A phenylalanine on a helix sits at the centre of this site on a carboxymuconolactone decarboxylase family protein from the Terrabacteria group. The binder is a 122-residue nanobody. Every structure here, and every gain, loss or tie, is computed rather than measured.

Target: MRVDYRRAFPDGVEARLGLEQAVHNSALEPALLELVRIRASQINGCAYCLAMHHRDARRRGEHLTRLDVVAAWREATELFTPRERAALAWCEALTELPRTGAPDDEYMAVAFAFTPGEIAALTFAIVAINSWNRLAVGLRTPATSLNGLDLPAPPPVPADPA

Starting binder: QVQLVESGGGLVQAGGSLRLSCAASGRGFIINVVGWFRQAPGKERDIVAAIVMDTGFTYYADSVKGRFTISRDNAKNTVYLQMNSLKPEDTAVYYCNAGARDKSTGKRKQSWGQGTQVTVSS

In silico complex, binder last:
């Protein structure tokens, strides 16, 4: 861990938890939000956030095959609904914003699959998970710091030469 | 429920113009977005243009930019597609689609029209 940001700047954490609460209280289905959170965390390479949201999705009863292939959702057309596919495309567009520019065709897919209030909440959810990814990756939060994870035994560490 | 009625299709020579109308009705619903899609024989249905009803934001497929104009009349819940400089490649069945919200439940609904044929002869 580079900085323990929860200890060093608790006001920032409190403000971000307020955003999480607003997204949680939205009309968006929790299973869809977990797919979005997983996909953003895959793109940003956040092991802490991936472990958390896979755990939370499994606790909600998400099918393991869907979790296994979220990164390939474009190819897995029969495993994700048009609404989920629109949300995942929007998640990718906003997570890689400097490259994509949030293109109009992906916005229109969201516009036909979601109400305006849901689009705003989805966009805030994507902002929220990307902010977590940046804190955890940038400041090196260990994935092993999560409570309630079923962690495998760590791989053997090679012994130092004598 | 949301019902959509398309009109304005027909036969036109290349370079000509047509204006399509999509009249949306539905007690208890707010129409959020309306789009025109087209399907040529043996092809998939593709988006052509769309408009967000409250903001007026418009989208056009690259193949129709500068030739087609989408517009709305919110008082009538009607969307128009002005199609200028028509090409034989524009020949298709044109469908309108509406994304709506139930006022009482907030739940979304999506509805398709029956389609209107546009044929552009060379």
């Amino acid at each position: 861990m580079r900085v323990d940001y929860r200890r060093a700047f608790p006001d920032g954490v409190e403000a971000r938890l307020g955003l999480e609460q607003a997204v949680h209280n939205s009309a968006l289905e929790p299973a869809l939000l977990e797919l979005v959170r997983i996909r953003a965390s895959q793109i940003n390479g956040c092991a802490y956030c991936l472990a958390m949201h896979h755990r939370d999705a499994r606790r909600r009863g998400e099918h393991l095959t869907r979790l296994d292939v979220v990164a390939a959702w474009r190819e897995a057309t029969e495993l994700f609904t048009p609404r989920e596919r629109a949300a995942l495309a929007w998640c990718e567009a906003l997570t890689e914003l400097p490259r994509t520019g949030a293109p109009d065709d992906e916005y229109m897919a969201v516009a036909f699959a979601f109400t305006p209030g849901e689009i705003a909440a989805l966009t805030f959810a994507i902002v929220a998970i990307n902010s977590w990814n940046r804190l955890a990756v940038g400041l090196r939060t260990p994935a092993t710091s999560l409570n309630g994870l079923d962690l495998p035994a760590p791989p053997p560490v090679p012994a130092d030469p004598a | 429920q949301v019902q959509l009625v398309e009109s304005g299709g027909g036969l036109v020579q290349a370079g000509g113009s047509l204006r399509l109308s999509c009249a949306a009705s539905g007690r208890g619903f707010i129409i959020n977005v309306v789009g025109w899609f087209r399907q040529a024989p043996g092809k998939e249905r593709d988006i052509v243009a769309a408009i967000v009803m409250d903001t007026g934001f418009t989208y056009y497929a690259d193949s129709v930019k500068g030739r087609f104009t989408i517009s709305r009349d919110n008082a009538k819940n009607t969307v128009y597609l002005q199609m200028n400089s028509l090409k034989p490649e524009d020949t298709a069945v044109y469908y309108c689609n509406a994304g709506a919200r139930d006022k009482s439940t907030g739940k979304r609904k999506q509805s398709w029209g029956q389609g209107t044929q546009v044929t552009v002869s060379s």

Numbering runs sequentially along each chain, without an antibody scheme. The phenylalanine is target F112, surrounded by binder V33, F37, A50 and N97. Binder F57 and Y59 lie against the preceding turns of the helix, while CDR3 meets its end, around target A113 to T115. Each round edits the parent, the best design so far.

## Round 1

Does Y to H at position 59, with Q to F at position 110, strengthen or weaken the complex? It is predicted to weaken it greatly. In the parent, Y59 of CDR2 rests against target D104, D105 and M108, and Q110 of CDR3 grazes target F112. The variant cannot be placed reliably, so there are no new contacts to explain the loss. The parent stays.

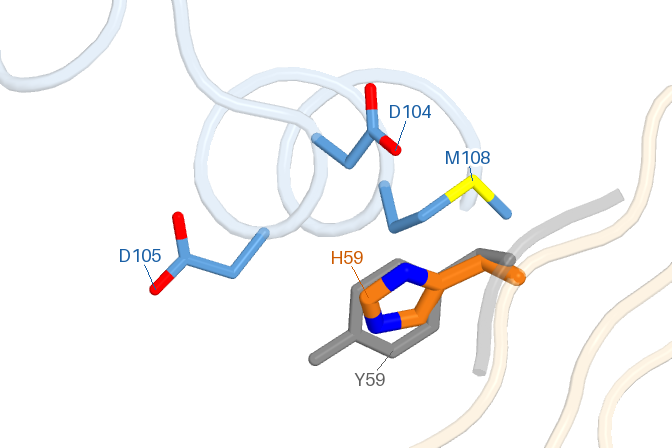
Y to H at position 59, with the old side chain gray, the new one orange, and target D104, D105 and M108 blue. These views use one predicted model apiece and draw its polar contacts as dashes; a bond that most other predictions lack is treated as absent in the text.

## Round 2

Is R to L at position 101, with R to S at position 108, a gain in affinity? No, predicted affinity is about the same. In CDR3, L101 meets target T115 as the arginine does. S108 keeps contact with target F114 but gives up target A113, including a backbone hydrogen bond. Removing a positive charge near target R83 may compensate, as may closer contact between binder Q110 and target F112. Neither edit is kept.

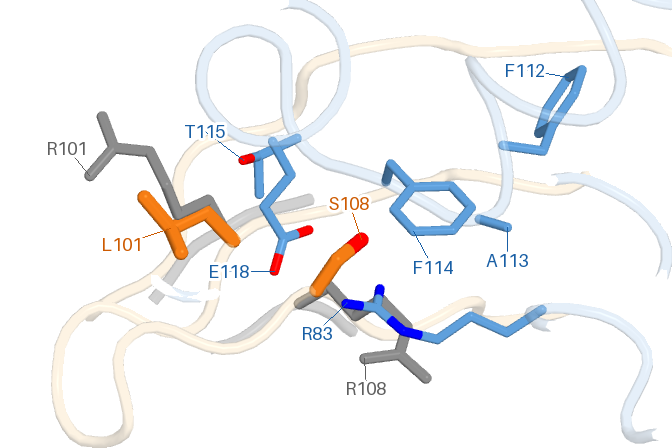
R to L at position 101 and R to S at position 108, with target R83, F112 to T115 and E118.

## Round 3

Could R to E at position 101 boost binding? Yes, predicted binding improves. E101 still lies against target T115, but binder R108 shifts away from the like charge of target R83. It trades its hydrogen bond to the backbone of target A113 for bonds to those of A111 and F114. A negative charge at 101 may help settle R108 there. This variant becomes the parent.

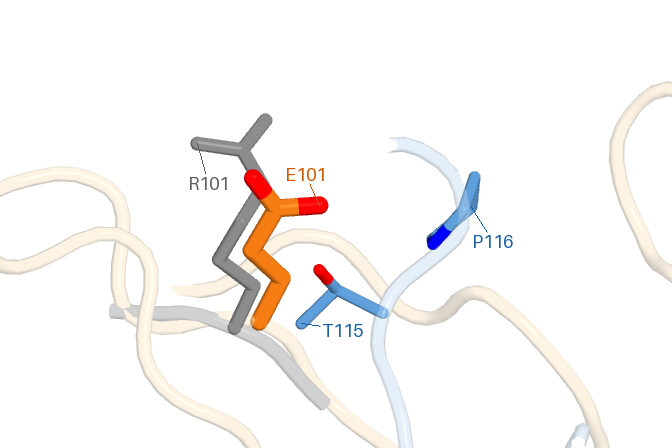
R to E at position 101, beside target T115 and P116.

## Round 4

Where does V to A at position 33, with Q to S at position 110, land relative to the parent? Far below it in predicted binding. A33 in CDR1 still reaches target F112, but S110 loses the glutamine's contact and backbone hydrogen bond with that residue. Binder N97 also leaves F112, and binder R108 loses its bonds to target A111 and F114. Together, the smaller side chains probably leave the ring poorly enclosed. Both edits are dropped.

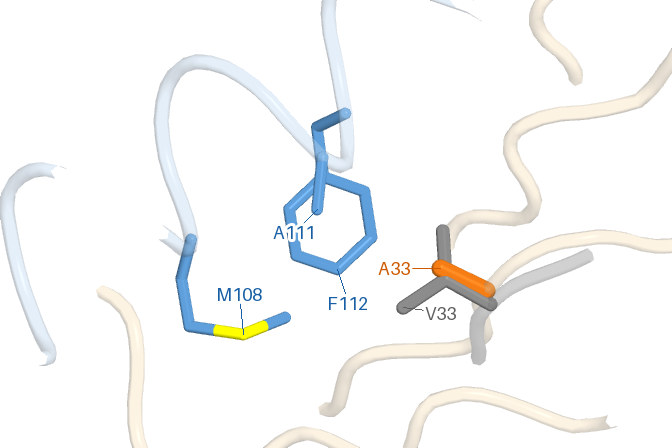
V to A at position 33, with target M108, A111 and F112.

## Round 5

Does A to S at position 50, with R to K at position 108, sacrifice binding strength? Yes, modelled strength falls. S50 in CDR2 keeps target F112 but loses target M108. K108 retains backbone hydrogen bonds to target A111 and F114, but loses the one to F112 and fits less closely against A113 and F114. Either a hydroxyl in a greasy spot or lysine's smaller head group could be responsible. The parent stays.

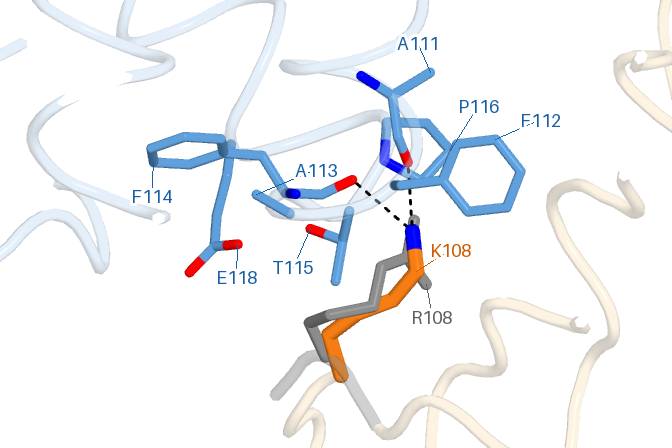
R to K at position 108, with target A111 to P116 and E118.

## Round 6

Does D to S at position 102 strengthen or weaken the complex? It is predicted to do neither. This CDR3 position makes no lasting contact with the target before or after, which probably explains the tie. D102 remains.

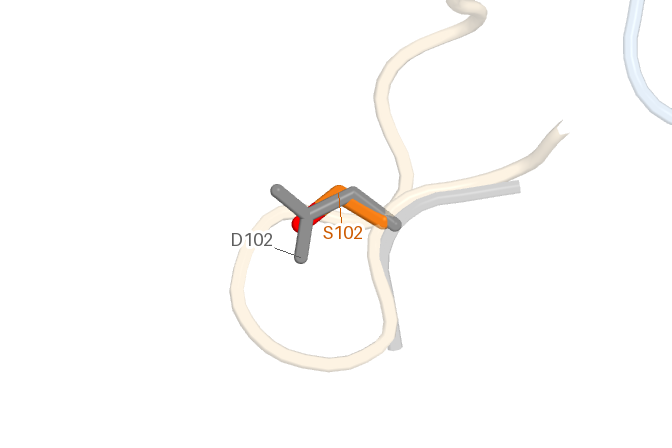
D to S at position 102, with no target residue near enough to draw.

## Round 7

Is A to V at position 50, with N to S at position 97, a gain in affinity? No, predicted affinity drops sharply. V50 meets target M108 and F112 as alanine does, while the shorter S97 only brushes F112. Binder R108 loses its bonds to target A111 and F114. Crowding at one spot and a gap at another may unseat the ring, though the effects cannot be separated. Neither edit is kept.

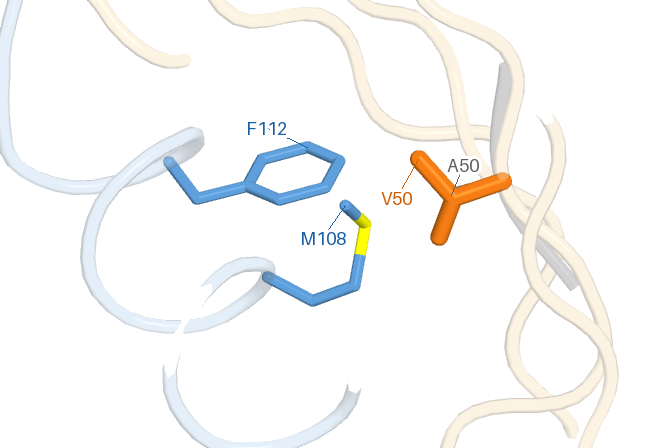
A to V at position 50, with target M108 and F112.

## Round 8

Could V to I at position 34, with Y to R at position 59, boost binding? No, computed binding is much weaker. Position 34 in CDR1 only skims target F112 either way. R59 keeps contact with target D104 and M108 and forms a salt bridge with D105, while binder F57 gains target D104. Across the site, however, binder R108 loses its bonds to target A111 and F114. The charge pair apparently cannot offset the disturbed fit. The parent stays.

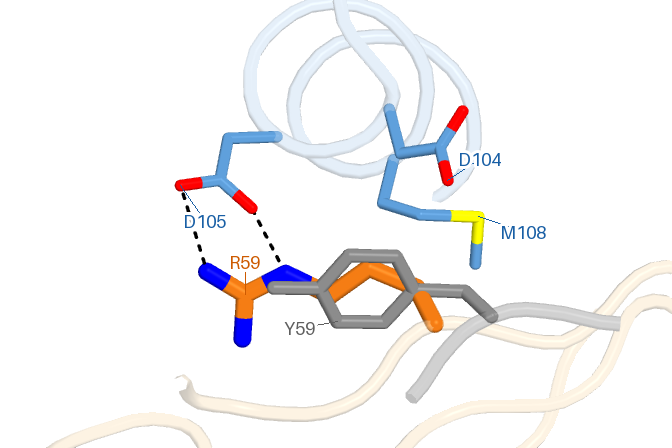
Y to R at position 59, with target D104, D105 and M108.

## Round 9

Where does V to L at position 33 land relative to the parent? Below it in predicted binding. L33 keeps target F112 and adds A111, and binder I47 now reaches F112. But binder A50 loses target M108, and binder R108 loses its bonds to target A111 and F114. The longer side chain may nudge the helix out of place, so added hydrophobic contact need not help. V33 remains.

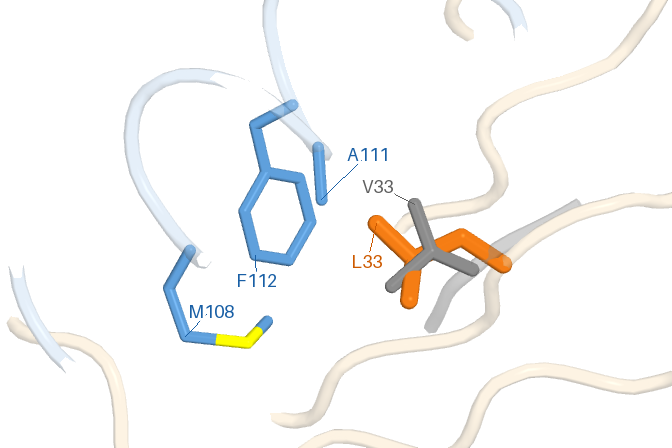
V to L at position 33, with target M108, A111 and F112.

## Round 10

Does A to M at position 50 sacrifice binding strength? Yes, predicted strength falls. M50 keeps target M108 and F112 and adds A111, but binder F57 loses M108. Methionine probably takes up room that alanine leaves for the target's side chains. The edit is dropped.

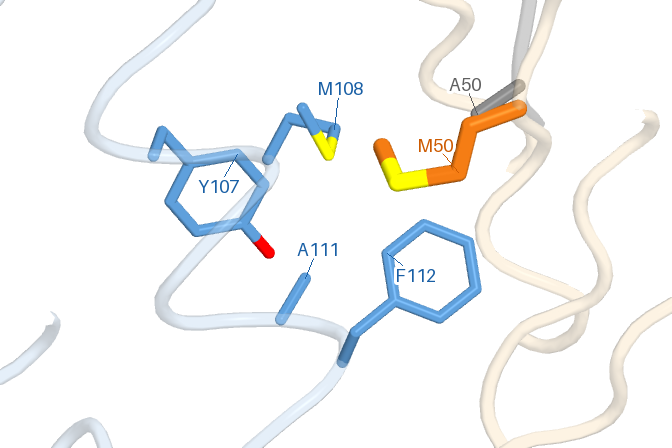
A to M at position 50, with target Y107, M108, A111 and F112.

## Round 11

Does V to K at position 33 strengthen or weaken the complex? It is predicted to weaken it severely. V33 sits against target F112, whereas the variant has no dependable bound arrangement. A likely reason is the cost of burying a long, charged side chain in a snug hydrophobic space. The parent stays.

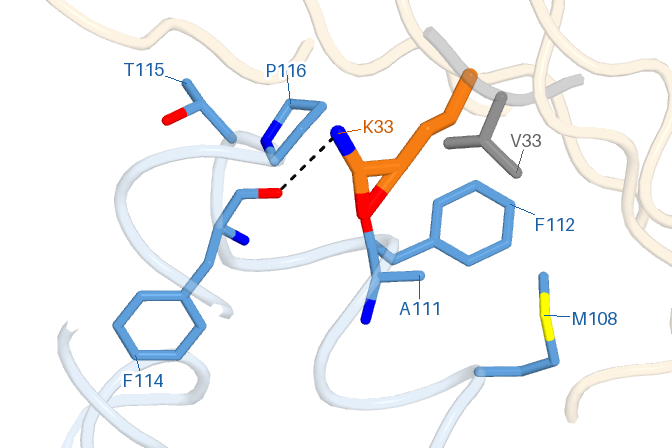
V to K at position 33, with target M108, A111, F112 and F114 to P116.

## Round 12

Is A to S at position 100, with R to Q at position 108, a gain in affinity? Yes, predicted affinity improves. Position 100 has no stable target contact in either form. Q108 keeps arginine's hydrogen bonds to the backbone of target A111, F112 and F114, and still lies against F114 and T115, though no longer A113. A neutral amide may suit a spot not far from target R83, or S100 may influence the shape of CDR3; neither edit is tested alone. Both pass into the new parent.

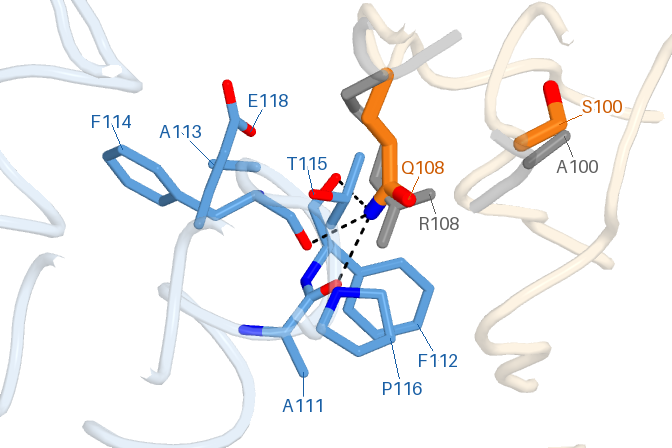
A to S at position 100 and R to Q at position 108, with target A111 to P116 and E118.

## Round 13

Could I to K at position 30 boost binding? No, binding is expected to stay about level. Neither side chain at this CDR1 position holds a target contact. Binder Q108 gains contact with target A113 and loses its bond to target F112, with little apparent net effect. I30 remains.

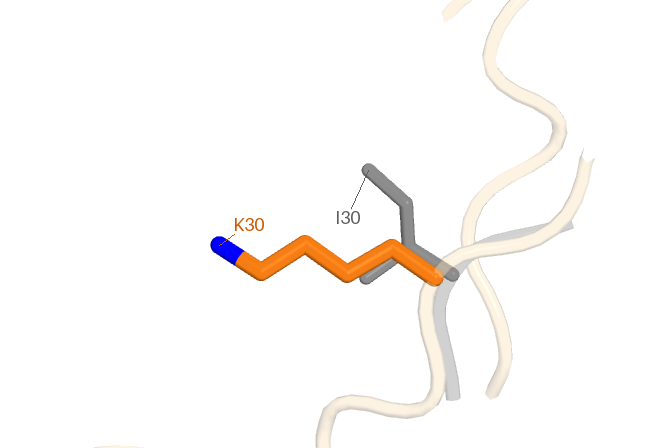
I to K at position 30, with no target residue close enough to show.

## Round 14

Where does D to E at position 54 land relative to the parent? About on par in predicted binding. The charge is preserved, and neither version of this CDR2 residue steadily engages the target, so the extra length probably matters little. The parent stays.

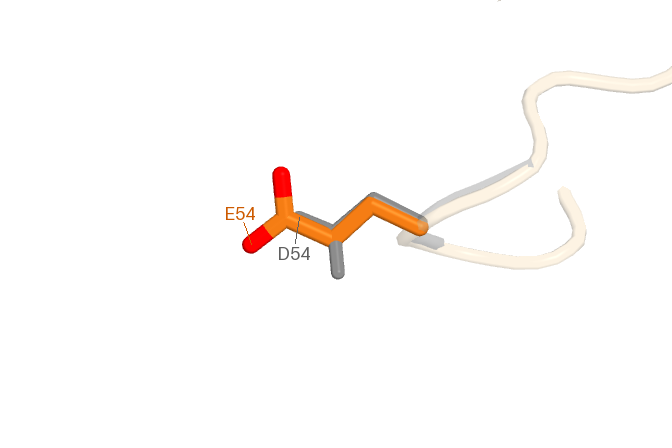
D to E at position 54, with no target residue within drawing range.

## Round 15

Does V to M at position 34 sacrifice binding strength? Yes, computed strength declines. Both residues merely graze target F112, but binder A50 loses target M108. The bulkier side chain may act indirectly, reshaping the binding face. The edit is dropped.

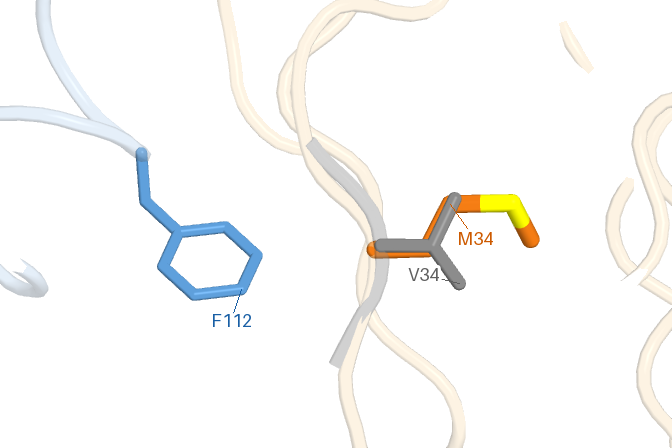
V to M at position 34, with target F112.

## The final design

The best design comes from round 12 and is predicted to bind far better than the start. It carries A to S at position 100, R to E at position 101 and R to Q at position 108.

Final binder: QVQLVESGGGLVQAGGSLRLSCAASGRGFIINVVGWFRQAPGKERDIVAAIVMDTGFTYYADSVKGRFTISRDNAKNTVYLQMNSLKPEDTAVYYCNAGSEDKSTGKQKQSWGQGTQVTVSS

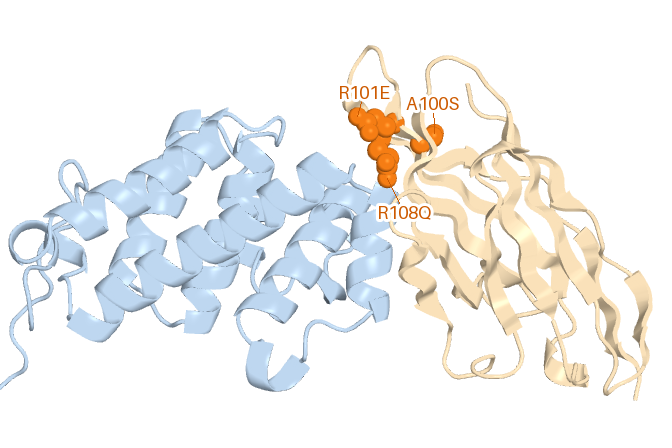
The whole final complex, with the target pale blue, the binder pale orange and the side chains that differ from the start as orange spheres.

## What this target wants

The predictions favor a close-fitting, mostly hydrophobic cradle for target F112 and M108, built from binder V33, F37, I47, A50 and F57 and completed by N97 and Q110. Valine fares best of the residues tried at 33, and small alanine at 50. Aromatic Y59 covers target D104, D105 and M108, although its replacements, like those of N97 and Q110, are tested only alongside other edits.

At the helix end, the predictions favor glutamate over arginine at binder 101, and a side chain at binder 108 that hydrogen-bonds to the target backbone, with glutamine doing best in company with S100. Binder positions 30, 54 and 102 tolerate the edits tried but offer no gain. The predictions argue against charge or extra length at 33, added bulk at 34 or 50, and shrinking several side chains around target F112 at once.